# Substitutions in a minibinder against 6-carboxy-5,6,7,8-tetrahydropterin synthase

The target was 6-carboxy-5,6,7,8-tetrahydropterin synthase from an Acidobacteriota bacterium, and the binder was a helical miniprotein of 66 residues.

Target sequence, possibly one domain of the enzyme: MFEVAYETTFCATHRLTRDGQPIEPNHGHDWRVEAVAAGRDLDGLGVVIDFEHLKKAVGEVAGRFHYGDLNSHPDLAGTSPSAEVVARYFFDEVRKGLGAEGRLLRRVRVWEAPGCSATYAE

Starting binder: SKEVLKRVKAYLESIGKYAGLAYFYDYFRKNPDKNSKKYKSFMKDIEAIAKKFGVTEEELLALLAQ

The two are predicted to dock like this:
């Protein structure tokens, strides 16, 4: 089994909510995100997935939030945008952005601060 | 002018960017480092939005500072 990863960052504000109510002030983070694709077979170029394809898919999703507010983003409406929620959102959107190669996506890990991460895997 | 800026604010709110841009503008005013990657990335976003709506960067930053 081979794993291929791409990592990037974005800056965004967020706050956790409970029952639609904020439980903390809005605050900004340097978010880090890592997407991992995996496969048993290599193609004619000897790769599981092209790094540029993975980079483009991850970068498009990260760009939606860069210098934004996660709580105000329409795609996260009605959520508490925790690292867990953000990790699942990235997984789902990166999988869609990869098209047919989305089946190779195994997990997304996000850090909302150094040492503080959440991973969503399927 | 002022009507255009109302539309700019409404647009930025509709895509979830107004509060974040206002926060980071305030951050950069308090922590100036014009050579940082973060500042340059922020100003690229400001430039792109200003160009999209035909306003100056100065007008857009004033809107964010409200």

The site on the target comprised the strand segments C11–T13 and H27–D30, the adjoining N26, and a stretch of helix and loop from G63 to P74. The starting binder met it mainly with helices 2 and 3. All structures here were predicted, and every verdict on binding came from computing how good the interface looked, with nothing measured. Each mutant was built on and compared with the best design up to that point, called the reference.

## Helix 2 against the target's strands

When Y23→W was introduced, what we saw was tighter predicted binding. The binder's tyrosine had rested against target T13 and G28. Tryptophan kept that footing, extended it to H27 and hydrogen-bonded to the backbone of N26. A glycine leaves a strand's backbone exposed, and the broad indole probably covered this flat surface more fully. This mutant became the reference.

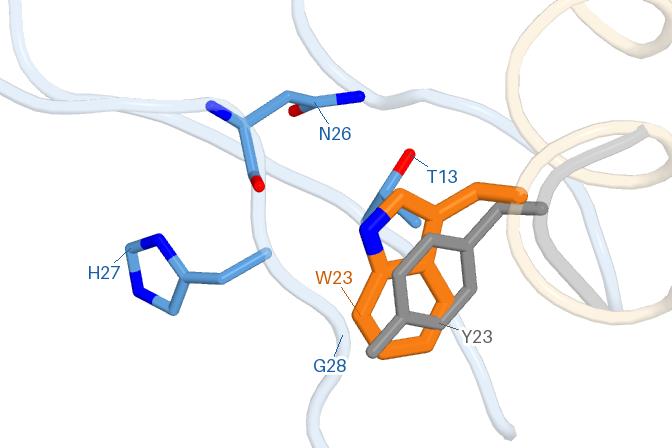
Y23→W beside target T13, N26, H27 and G28, with the old side chain in gray, the new one in orange and target residues in blue. These views use one predicted model apiece and draw its polar contacts as dashes; the text counts only contacts that most of the models share.

Predicted affinity for the W23→N mutant went down sharply. The binder could no longer be placed on the target with confidence, so there were no new contacts to read. Asparagine can donate a hydrogen bond, but it presumably lacked the reach and area to replace a ring lying across target T13, H27 and G28. W23 stayed.

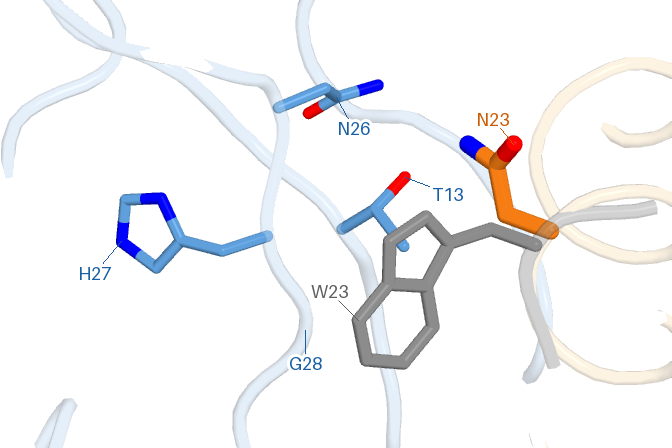
W23→N with target T13, N26, H27 and G28.

Following G20→R, modelled affinity fell far below that of the reference, and no reliable bound arrangement emerged. The binder's glycine had only grazed target T13, Y67, G68 and D69. My reading is that it let helix 2 approach closely and left no room for arginine, even with an acidic residue nearby. The glycine was kept.

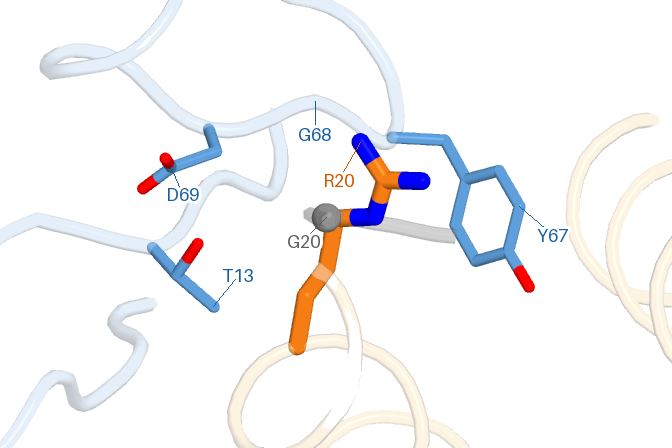
G20→R with target T13, Y67, G68 and D69.

## Around target Y67

With F42→D, binding dropped steeply, per the model. The phenylalanine, on binder helix 3, had leaned against target Y67, and without it the complex was not confidently predicted. A carboxylate is costly to bury beside an aromatic ring, which probably made it a poor replacement. The substitution was discarded.

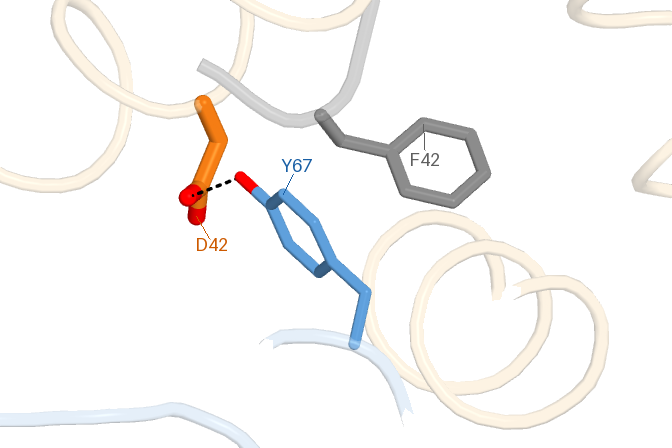
F42→D beside target Y67.

Introducing F42→L gave tighter predicted binding. Leucine maintained the contact with target Y67, and binder F24 gained one with target G28. The position therefore seemed to need a hydrophobic group, though not necessarily a ring, and the smaller residue may have let helix 2 settle differently. L42 joined W23 in the reference.

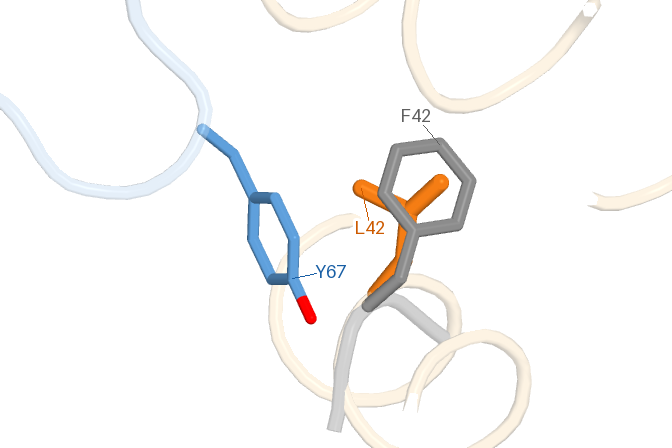
F42→L beside target Y67.

Predicted affinity for W23→F + F28→M went down. Binder F23 still covered target T13, H27 and G28, and binder M28 still met Y67, but F24 lost its contact with target G28. A smaller ring at 23 or a more flexible chain at 28 could each have loosened the fit. Neither substitution was adopted.

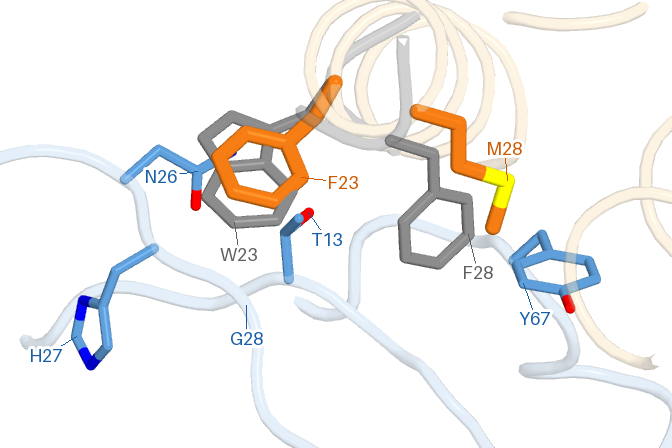
W23→F + F28→M with target T13, N26, H27, G28 and Y67.

After L42→F + D45→M, computed affinity increased over the reference. The restored phenylalanine lay against target Y67, while binder F24 gave up its contact with G28. At position 45, aspartate had only brushed target H66 and Y67, whereas methionine settled against both.

This mutant differed from the earlier Y23→W design only at 45 and ranked above it, so the methionine can be credited. Its flexible, nonpolar chain probably suited the two rings better than a short acid. F42 and M45 were both carried forward.

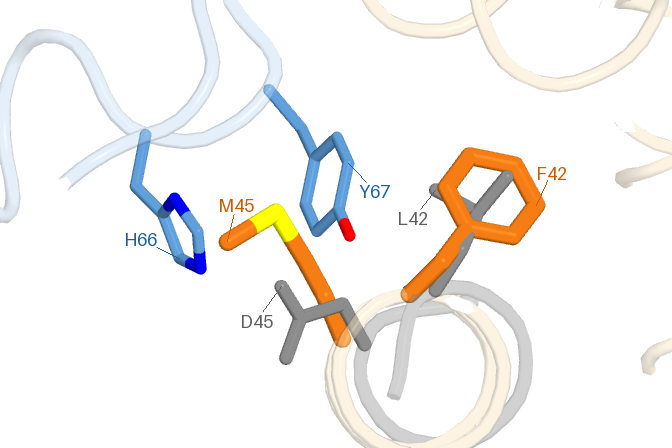
L42→F + D45→M with target H66 and Y67.

On trying F24→I + M45→Q, we saw modelled binding drop a long way, with no trustworthy placement of the binder. Binder F24 had bridged target C11, A12 and T13 to Y67, and M45 had covered H66 and Y67. Isoleucine is shorter and β-branched, and glutamine has a polar tip, so either might have undermined the hydrophobic center. The reference stood.

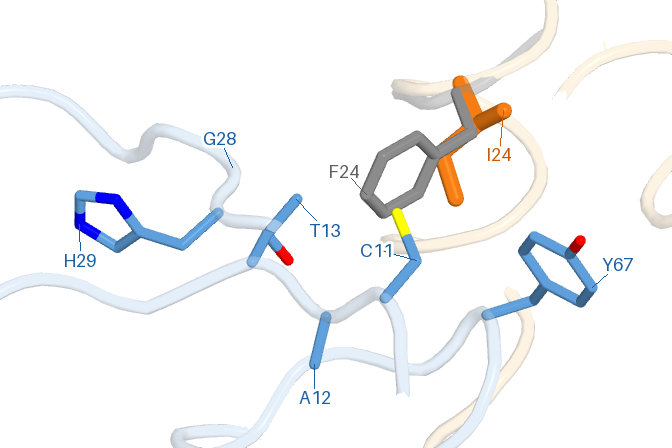
The F24→I substitution with target C11, A12, T13, G28, H29 and Y67.

## The G63–D69 segment and its neighbors

When I15→Y + K17→Y was introduced, predicted binding was looser. Binder K17 had hydrogen-bonded to the backbone of target G63 and H66. Y17 bonded to the backbone of G63 and R64 instead, and lay against Y67 and G68. At 15, tyrosine kept isoleucine's faint contact with target H73 and P74 but lost that with R64.

The added packing thus brought no net gain. Lysine's charged amine may have suited the backbone carbonyls better, though Y15 could also have been responsible. Both original residues stayed.

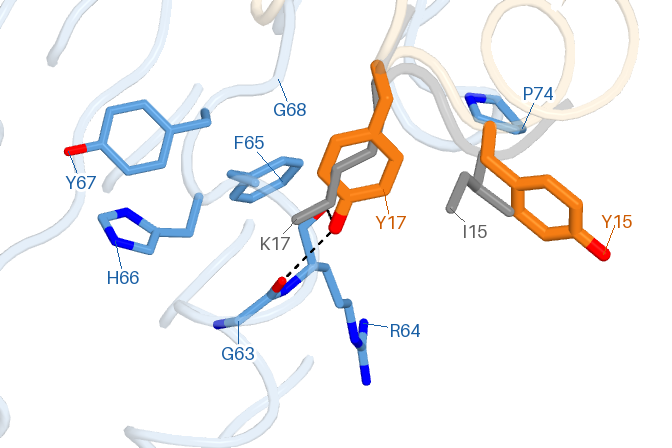
I15→Y + K17→Y with target G63, R64, F65, H66, Y67, G68 and P74.

Predicted affinity for A19→S + K38→R went down. Serine turned the binder's nonpolar contact with target D69 into a hydrogen bond. Arginine did what lysine had done, touching target C11, forming a salt bridge with D30 and bonding to Y67 through the backbone. Meanwhile, binder W23 lost its hydrogen bond to N26. That may reflect a small shift of the binder, but it could not be assigned to either substitution, and the pair was dropped.

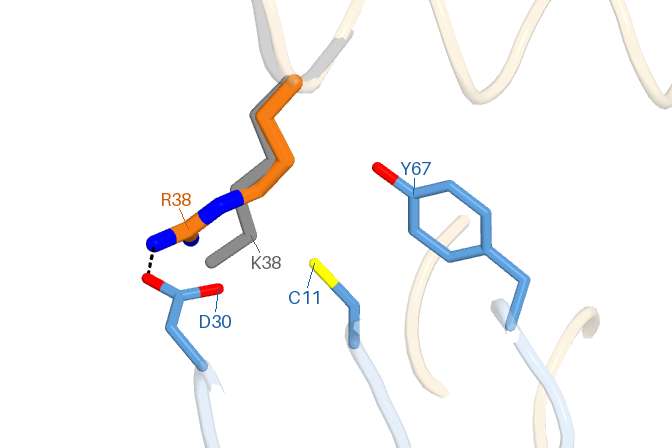
The K38→R substitution with target C11, D30 and Y67.

Following K17→I, modelled affinity decreased relative to the reference. Isoleucine could not reproduce lysine's bonds to the backbone of target G63 and H66, and only skimmed Y67 and G68. The hydrogen bond from binder S41 to target H66 also disappeared. This single substitution suggested that position 17 needed a long side chain with a hydrogen-bond donor at its tip, and K17 was retained.

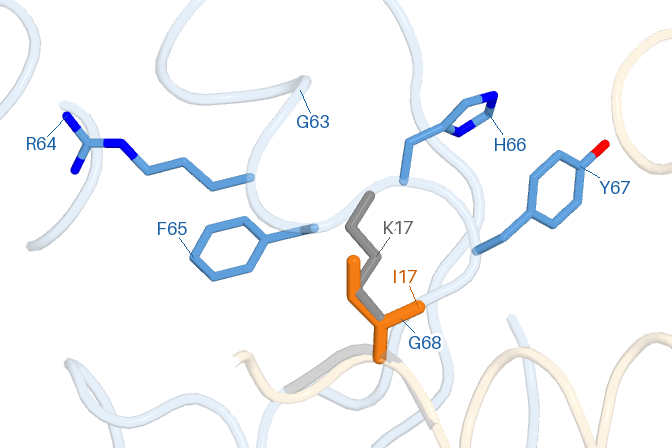
K17→I with target G63, R64, F65, H66, Y67 and G68.

With K38→H + S41→D, binding rose, per the model. Histidine preserved the backbone hydrogen bond to target Y67 but gave up lysine's contact with C11 and its salt bridge to D30. Aspartate lost serine's bond to target H66 and sat only loosely near Y67. The contacts did not explain the gain, although they suggested that these polar interactions were dispensable. Both substitutions entered the reference.

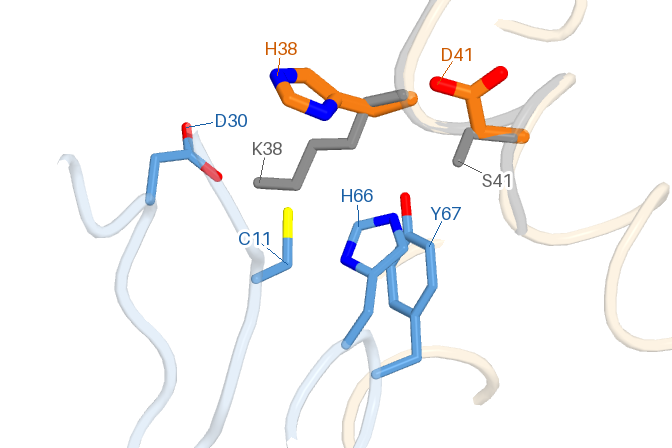
K38→H + S41→D with target C11, D30, H66 and Y67.

Introducing W23→Y + M45→E gave much looser predicted binding. Tyrosine still lay over target T13, H27 and G28, with a hydrogen bond to the backbone of G28 in place of N26. Glutamate made only glancing contact with target H66 and Y67, where methionine had fitted closely. The pair essentially undid two earlier gains, returning a smaller ring to 23 and an acid to 45, so both may have contributed. W23 and M45 remained.

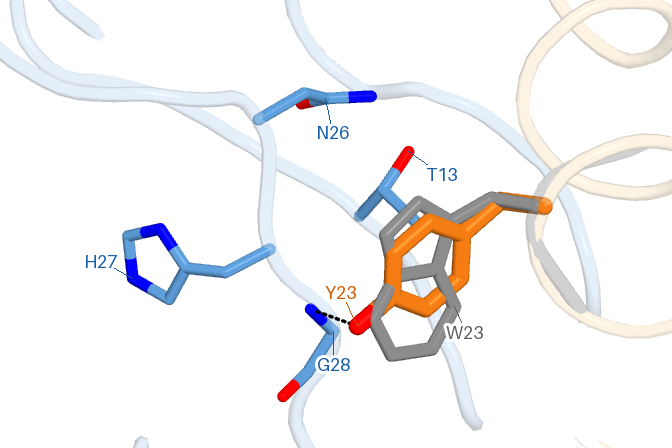
The W23→Y substitution with target T13, N26, H27 and G28.

## Helix 1 and the later turns of helix 3

Predicted affinity for R7→E + A48→E stayed about the same. Neither binder position made a persistent contact with the target, before or after. The extra negative charge was presumably too far from the site to matter, and the reference was unchanged.

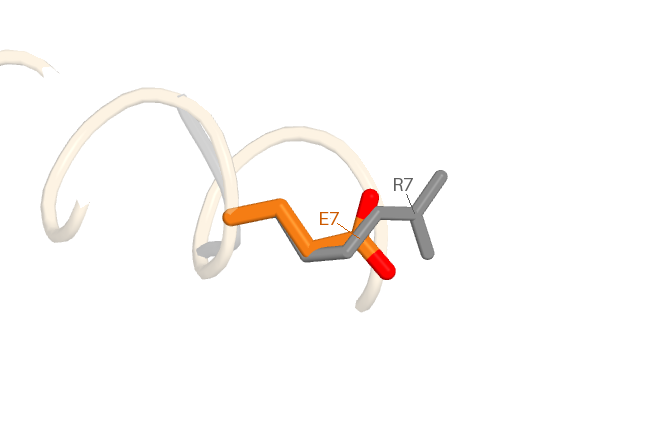
The R7→E substitution, with no target residue near enough to be drawn.

After E13→V + I15→Y, computed affinity decreased from that of the reference. Valine lost the binder's slight contact with target S72, and tyrosine again stayed loosely near H73 and P74 while losing R64. Such marginal contacts explained little. I15→Y had now appeared in two poorer mutants, which made it suspect, but it was not tested alone. Neither substitution was kept.

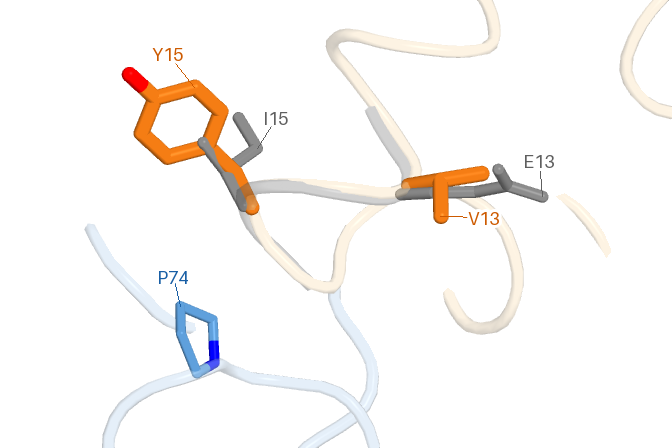
E13→V + I15→Y with target P74.

With A48→E alone, binding held about steady, per the model. Like alanine, the glutamate found no lasting partner on the target. This also suggested that R7→E had been roughly neutral in the earlier pair. The reference kept A48.

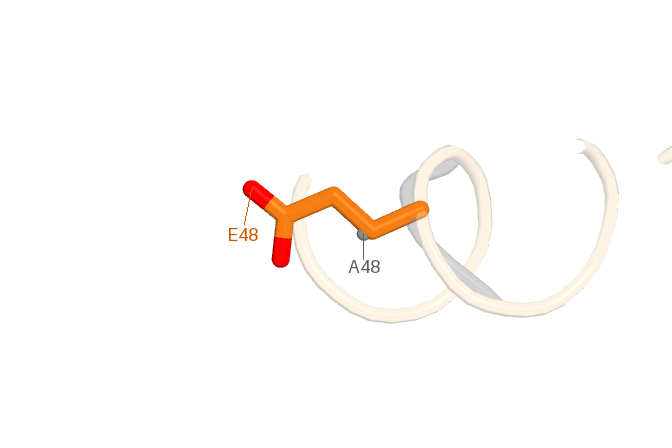
A48→E, with no target residue near enough to be drawn.

## The assembled interface

The best design carried Y23→W + K38→H + S41→D + D45→M. Its interface was confidently modelled, and its predicted binding was far better than that of the starting binder.

Final binder: SKEVLKRVKAYLESIGKYAGLAWFYDYFRKNPDKNSKHYKDFMKMIEAIAKKFGVTEEELLALLAQ

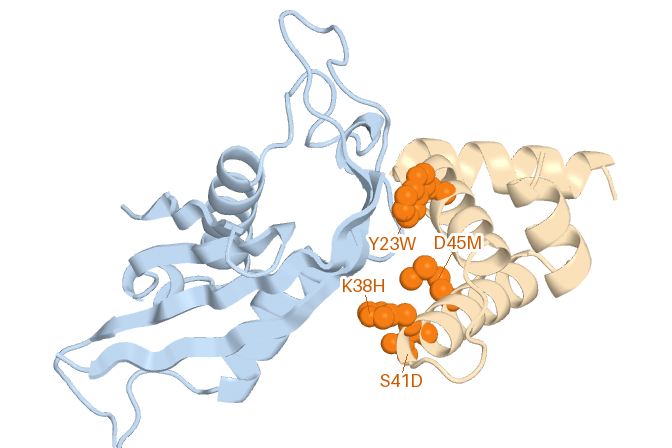
The final complex, with the target in pale blue, the binder in pale orange and side chains that differ from the start as orange spheres.

The predictions favored a hydrophobic collar around target Y67, built from binder F24, F28, F42 and M45, with F24 also reaching the target's C11–T13 strand. Position 42 accepted phenylalanine or leucine, and 45 did best with methionine against target H66 and Y67. At 23 they favored a large aromatic, preferably tryptophan, spread across target T13, H27 and G28.

Around this center, the favored design kept glycine at 20, alanine at 19 against target D69, and lysine at 17 reaching the target's backbone. Main-chain hydrogen bonds joined binder G16 to target D69 and binder L21 to target Y67. H38 and D41 were favored as a pair, with no need for a salt bridge to target D30, while binder positions 7 and 48 tolerated glutamate.

The predictions argued against a bulky residue at 20, a small polar one at 23, a short hydrophobic one at 17, and an acid at 42 and probably at 45. They also gave no reason to add hydrogen bonds at the rim if doing so disturbed the fit over the target's strands and Y67.